Biochemist: The target is a response regulatory domain-containing protein from unclassified Acidobacteriota.

Target sequence, possibly a single domain: MPRILIIDDDEQVRKALRFQLDDEFEIIDSGSPEEALALALQHKPDAILLDLSMPGYSGYEILQTLSSLSFTQQIPILIVSGEPAAYYKEFCENLGAKGYFQKPVDMNGLRQTLSKMANGSRAKGPAEPSFRLRVMLKLKGIDAAGKPFEMLTSTDTVRVSGFACACNASLKEDAIVEVYLAKQAQKLVGKARLVHVEWPNTPGQRCEMRFVEKPVDWVLH

Starting minibinder: DEEIKKALIKYQRESMKELDKYLTDEGITDEGEKLFKKLIKKAEKIVKQFDGHPHLKRLAKSILNLIKNRKKLQKIIYKLIKKN

Predicted complex (target, then binder):
């Protein structure tokens, strides 16, 4: 059975959710928002239902914390809130939420979403952690016109296996570039393959890269 | 009232995006530290500005606490990166 962690200070809400969900899911619930991280680490749930309106504690900080730490960032978090989705859904998504359910909750919609997320998480296995970290790089390679290029850039996201960075070079699909750490005598880290381009041909062009072999002296081990 | 809520949410989003520029693999830069202090001070002023508006004050307090929490989380992230 997929495991769901419910964090909500309202006992009646917790009871209602458990009654509706415990036929398909293993339910762990708490009225104590300070326990959220510890319970997530201990029980390793397949999804979290998080209330925003807990006294003395902001659900937003809990959402930010769980979404930022490598131990918990892969666990999908669904928000349950009395506040209108029109204004707070984007706010929560920017903090890492994967869904928003306004109270009174559409239980059929919630159940379907939980089933998809919990089964999808189990089917994929653990995702590779990623971190918002600015690392100064030099990229060196051949552009789509066949011309050598060399550029300084910085990452916005890093993983053990790769990174994403600003890159306005025109690169062929699956292009390979040499990657250097710009700050420390331009140490060669390794070669990386272009796997995705966002906002192509704009000033905000963003390239996602994957190392072709294990990198040397990369910022993550 | 709704326009003010949208502006506060936009302020939070843009503040976090700007902060990300200064969160390097070697630490938070001096510019990043100054930016954290500036954003916290501004958020504190915004909280006081809404003393007579409990709903807006709650949102402003949440934004203030998110800025403070972001700095704490980054220090934890640095410790995790060094151990790995």
């Amino acid at each position: 059975m997929p495991r769901i962690l419910i964090i909500d200070d309202d006992e009646q809400v917790r009871k209602a959710l458990r009654f509706q969900l415990d036929d398909e899911f293993e339910i762990i619930d708490s009225g104590s928002p300070e326990e959220a991280l510890a319970l997530a680490l201990q029980h390793k749930p397949d999804a979290i239902l998080l209330d925003l309106s807990m006294p003395g504690y902001s659900g937003y900080e809990i959402l930010q914390t769980l979404s930022s730490l490598s131990f918990t960032q892969q666990i999908p978090i669904l928000i349950v809130s009395g506040e209108p989705a029109a204004y707070y859904k984007e706010f929560c998504e920017n903090l890492g939420a994967k869904g928003y359910f306004q109270k009174p909750v559409d239980m059929n919609g919630l159940r379907q979403t939980l089933s998809k997320m919990a089964n999808g998480s189990r089917a994929k296995g653990p995702a590779e952690p990623s971190f918002r970290l600015r690392v100064m790089l030099k990229l060196k390679g051949i552009d789509a016109a066949g011309k050598p290029f060399e550029m300084l850039t910085s990452t916005d996201t890093v993983r053990v296996s790769g990174f994403a960075c600003a890159c306005n070079a025109s690169l062929k699909e699956d292009a390979i570039v040499e990657v250097y750490l710009a700050k420390q005598a331009q140490k060669l880290v390794g070669k990386a393959r272009l796997v995705h381009v966002e906002w192509p041909n704009t000033p905000g062009q963003r390239c996602e890269m994957r190392f072709v072999e294990k990198p040397v002296d990369w910022v993550l081990h | 009232d709704e326009e003010i809520k949208k502006a506060l949410i936009k302020y939070q989003r843009e503040s976090m995006k700007e902060l990300d520029k200064y969160l390097t693999d070697e630490g938070i830069t001096d510019e990043g530290e100054k930016l954290f202090k500036k954003l916290i001070k501004k958020a504190e002023k915004i909280v006081k500005q809404f003393d007579g508006h409990p709903h807006l004050k709650r949102l402003a307090k949440s934004i203030l606490n998110l800025i403070k929490n972001r700095k704490k989380l980054q220090k934890i992230i640095y410790k995790l990166i060094k151990k790995n």

Structural biologist: All the structures and outcomes we discuss are computed predictions, not laboratory measurements.

Biochemist: The first variant combines H55->N and L66->K in the binder's third helix. H55 only grazes target E83 and Y88, while L66 nestles among Y60, E61, Q64, F91 and L95, its backbone hydrogen-bonding to Q64. What happens?

Structural biologist: The pair is predicted to impair binding severely, so the starting design remains the running best. No reliable bound arrangement emerges. Putting a charge into leucine's largely hydrophobic site is a plausible cause, but the two replacements cannot be separated here.

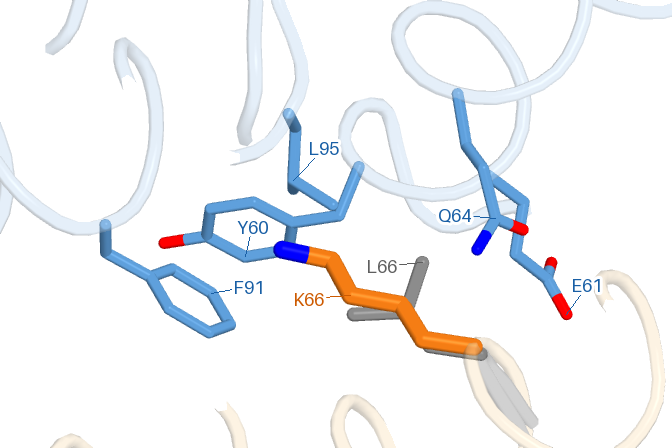
L66->K laid onto the earlier pose, with the old side chain gray, the new one orange and target Y60, E61, Q64, F91 and L95 blue. Each close-up shows one of several predicted models, with close polar atoms joined by dashes; the text goes by what most predictions agree on, which may be fewer bonds.

Biochemist: In the binder's first helix, Q12 rests against target F91. What about Q12->N?

Structural biologist: It is favored by the calculation and joins the running best. The shorter amide only brushes target F91 and L95. Elsewhere, binder I9 gains target N94 and binder H55 gains target P84, but other contacts disappear, including binder D25's salt bridge to target K183. These mixed changes do not clearly explain the gain.

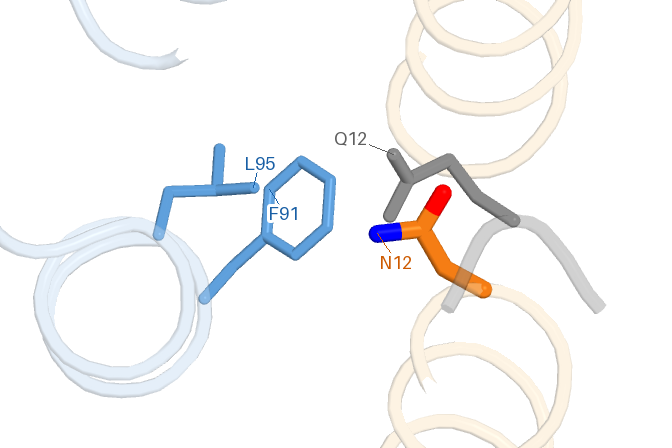
Q12->N beside target F91 and L95.

Biochemist: How does L66->S fare, replacing the leucine that contacts target Y60, E61, Q64, F91 and L95?

Structural biologist: The modelled interaction gets much weaker, and leucine stays. The binder can no longer be placed with confidence. Serine is small and polar, so it probably leaves this hydrophobic patch unfilled.

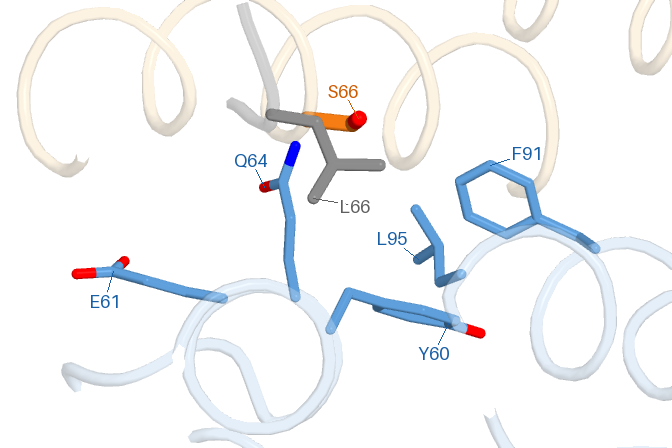
L66->S with target Y60, E61, Q64, F91 and L95.

Biochemist: Take E26->K with L73->I. Binder E26, in a loop, forms a salt bridge with target K183, and L73, in the binder's third helix, touches target T65 and L69.

Structural biologist: That variant underperforms badly in silico and is dropped. It has no dependable pose to inspect. Lysine could repel target K183, and isoleucine's branch near the backbone could fit poorly, so either or both may be responsible.

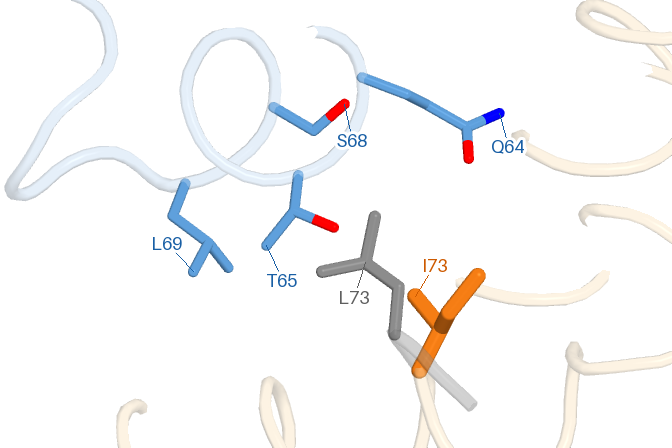
L73->I laid onto the earlier pose, near target Q64, T65, S68 and L69.

Biochemist: And L73->F alone, at that same contact with target T65 and L69?

Structural biologist: It is expected to hurt, so L73 is retained. Phenylalanine keeps target T65 but loses L69, and binder L66 loses its backbone hydrogen bond to target Q64. The rigid ring may be too bulky to let the helix settle as before.

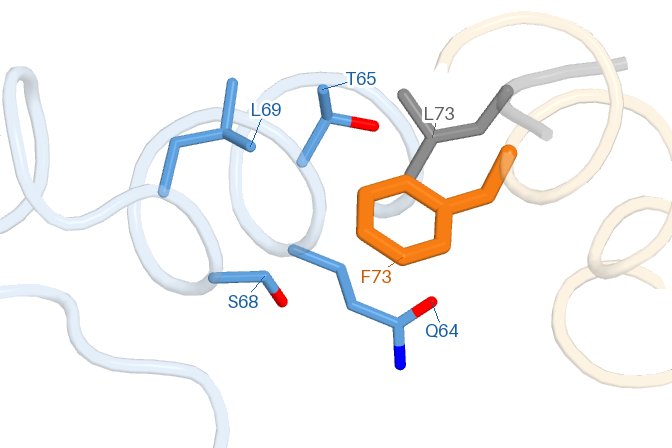
L73->F with target Q64, T65, S68 and L69.

Biochemist: Binder S62, also in the third helix, lies against target Y60 and F91. What does S62->I do?

Structural biologist: This replacement is predicted to improve binding, and the running best now carries N12 and I62. Isoleucine keeps both contacts and adds target Y57, which binder K61 now reaches too. A larger nonpolar side chain probably covers these aromatic rings better than serine can.

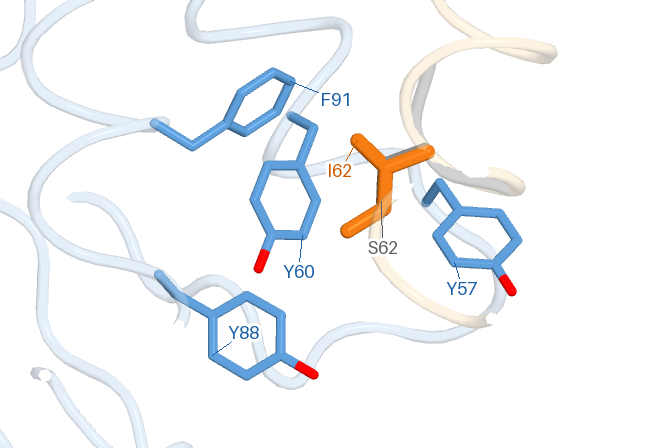
S62->I among target Y57, Y60, Y88 and F91.

Biochemist: Farther along that helix, what about R70->M with L80->Y? Binder R70 has only a glancing contact with target Q64, as does binder L80 with target F131.

Structural biologist: The combination is disfavored by the calculation, and neither is kept. M70 still hardly reaches target Q64, while Y80 settles against target L41 and F131. However, binder K61 and I62 lose target Y57, and binder L73 loses target L69. New packing at the helix's end may come at the expense of its middle.

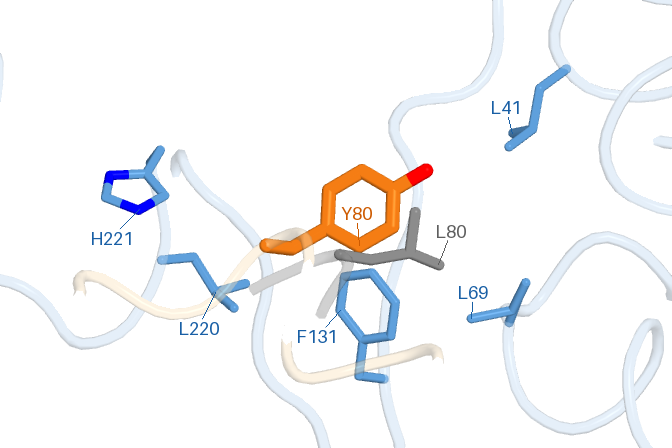
L80->Y near target L41, L69, F131, L220 and H221.

Biochemist: In the first helix, binder I9 touches target E90, F91 and N94. How does I9->V compare?

Structural biologist: It is expected to hurt a great deal, so isoleucine stays. Valine retains target F91 and N94 but loses E90, and binder L73 slips off target L69. Isoleucine's extra reach seems important, though these modest changes hardly account for so large an effect.

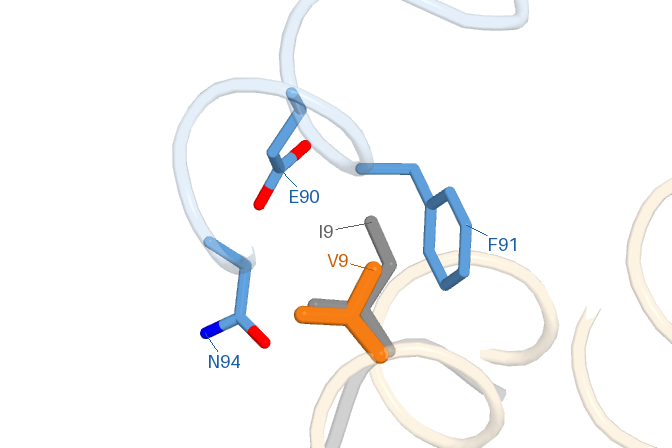
I9->V beside target E90, F91 and N94.

Biochemist: Nearby come K5->I and K6->R together. Binder K5 hydrogen-bonds to the backbone of target A86 and leans on Y87, while binder K6 just skims target E90.

Structural biologist: The variant outperforms the running best in silico, and both replacements carry forward. I5 lies against target Y87, and R6 forms a salt bridge with target E90. Binder D1 also gains packing and a hydrogen bond with Y87. A nonpolar neighbor may suit that ring, but this variant alone cannot assign the credit.

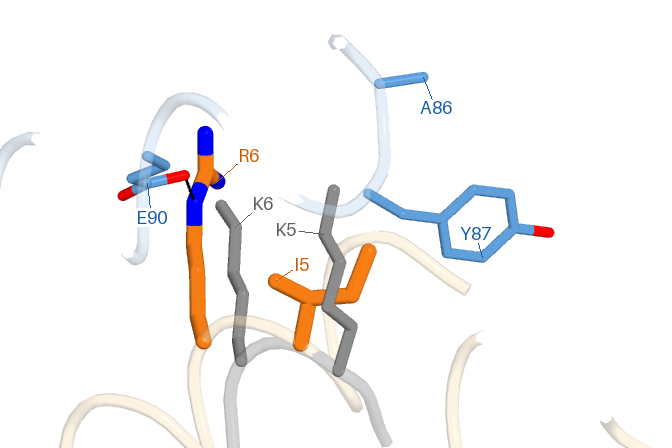
K5->I and K6->R with target A86, Y87 and E90.

Biochemist: What about L66->R? The leucine still sits among target Y60, E61, Q64, F91 and L95.

Structural biologist: The calculation strongly disfavors it, and the running best stands. Arginine touches and hydrogen-bonds to target Q64 but gives up the rest of the patch. Together with the serine and lysine variants, this suggests that the site needs hydrophobic filling, for which a hydrogen bond is a poor substitute.

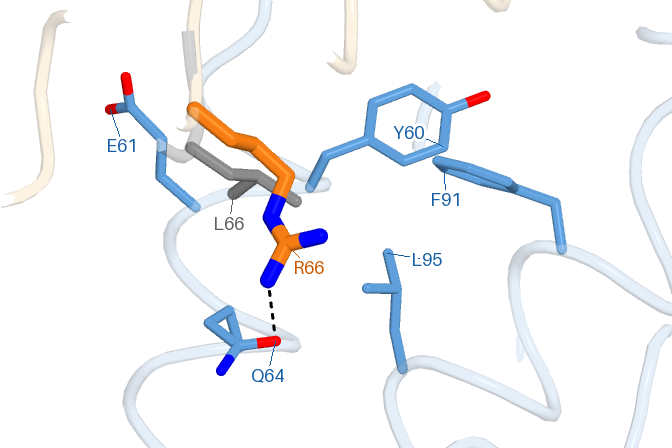
L66->R with target Y60, E61, Q64, F91 and L95.

Biochemist: Binder K61 rests on target Y57. What follows from reversing its charge with K61->E?

Structural biologist: Predicted binding is about the same, so K61 remains. Glutamate keeps the contact and adds a hydrogen bond to Y57. An exposed hydrogen bond competes with water, which may be why it brings no clear benefit.

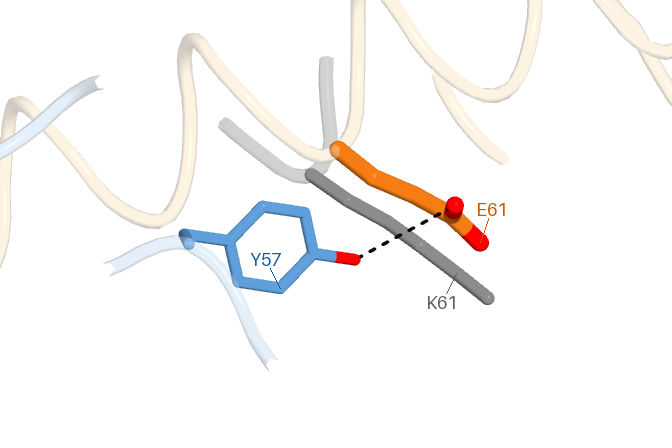
K61->E beside target Y57.

Biochemist: Suppose K61->E, at that Y57 contact, comes with E44->K. Binder E44 is in the second helix and has no consistent target partner.

Structural biologist: The modelled interaction is essentially unchanged, and neither is adopted. This time neither E61 nor K44 holds a lasting target contact, suggesting that position 61 contributes little.

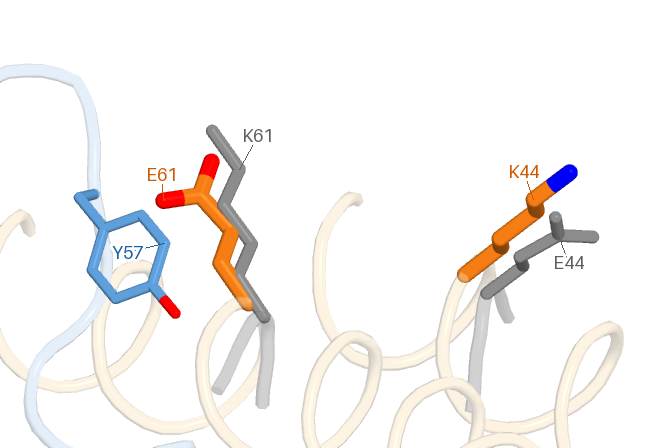
K61->E and E44->K, with target Y57.

Biochemist: How about I5->V with L59->M? Binder I5 meets target Y87, and L59, in the binder's third helix, meets target Y88 and F91.

Structural biologist: Together they are predicted to impair binding, so both are set aside. The new side chains keep the same partners, but binder D1 no longer rests against target Y87, nor binder H55 against target Y88. Smaller valine or more flexible methionine may loosen the fit around these rings.

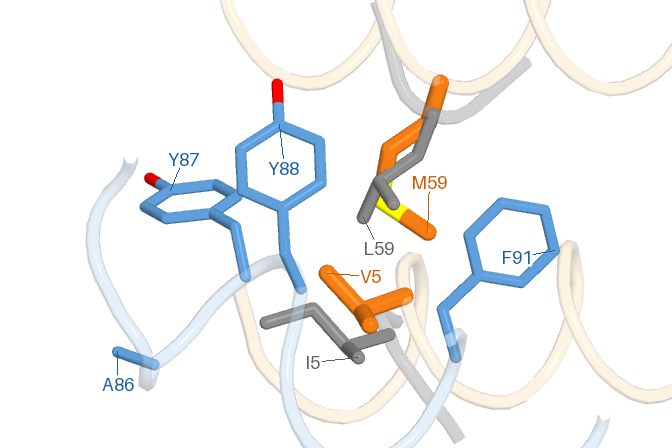
I5->V and L59->M with target A86, Y87, Y88 and F91.

Biochemist: Consider R6->K with E44->K. Binder R6 has its salt bridge to target E90, and binder E44 still lacks a steady partner.

Structural biologist: The variant performs about equally in silico, leaving the running best in place. K6 now makes the salt bridge, while K44 stays unengaged. Since restoring lysine appears to cost little, I5 is the likelier source of the earlier paired gain.

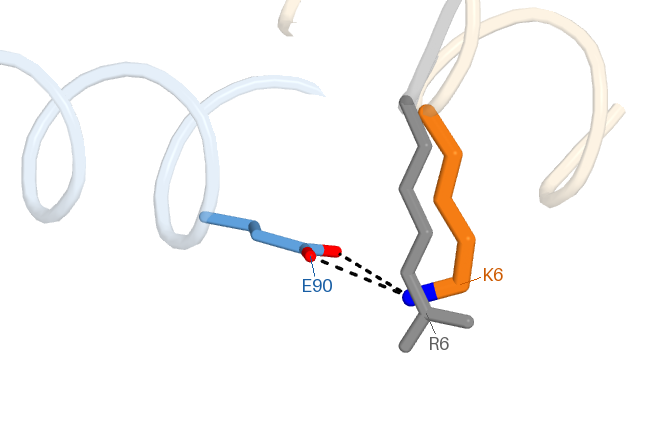
R6->K beside target E90.

Biochemist: And R6->Q, which puts a neutral side chain in place of that salt-bridging arginine?

Structural biologist: It is expected neither to help nor to hurt, and R6 stays. Glutamine hydrogen-bonds to target E90, while binder L23 gains target L133 and binder R70 hydrogen-bonds to target S68. Positive charge at position 6 therefore seems optional.

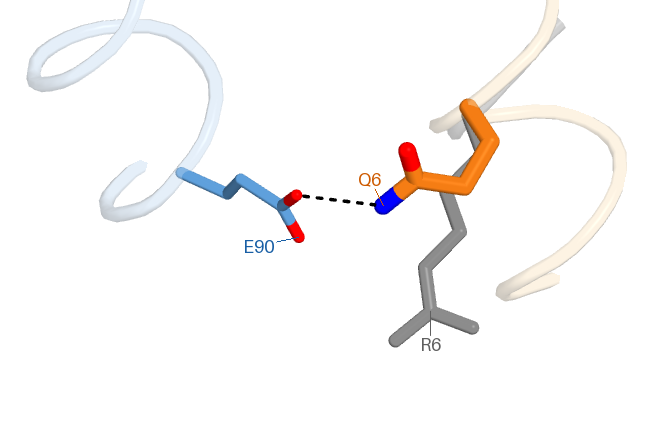
R6->Q beside target E90.

Biochemist: Which design comes out best overall?

Structural biologist: The one carrying K5->I, K6->R, Q12->N and S62->I. It far outperforms the starting design in silico, and its interface is predicted with confidence.

Final sequence: DEEIIRALIKYNRESMKELDKYLTDEGITDEGEKLFKKLIKKAEKIVKQFDGHPHLKRLAKIILNLIKNRKKLQKIIYKLIKKN

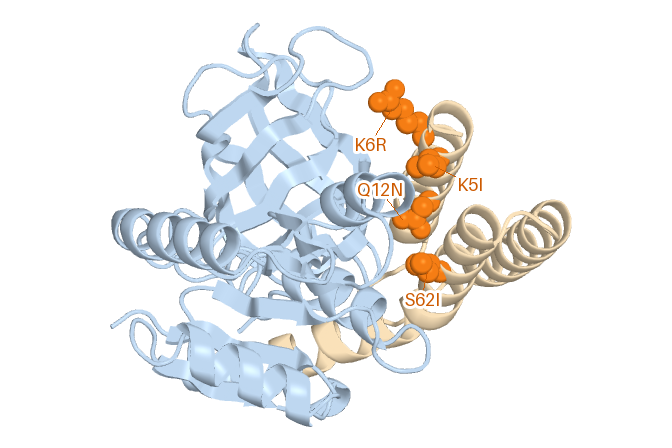
The whole final complex, with the target pale blue, the binder pale orange and side chains that differ from the start as orange spheres.

Biochemist: So what does this target want from a binder?

Structural biologist: The predictions favor well-fitted aliphatic side chains against the target's aromatic surface of Y57, Y60, Y87, Y88 and F91. The clearest evidence is for leucine at binder position 66 and isoleucine at 9 and 62, with leucine also preferred to phenylalanine at 73. Support for binder I5 and L59 comes only from paired replacements. At 12, asparagine is favored over glutamine for reasons that remain unclear.

The modelled interface also includes binder D20's salt bridge to target R132, binder L23's backbone hydrogen bond to target R134, and hydrophobic contacts from binder I77 and I81, though no variant tests these. Binder position 6 accepts arginine, lysine or glutamine, and 44 and 61 tolerate either charge.

The calculations argue against polar or charged residues at 66, shortening at 9 and an aromatic ring at 73. They also caution against valuing a new contact near the edge before checking that the central packing survives.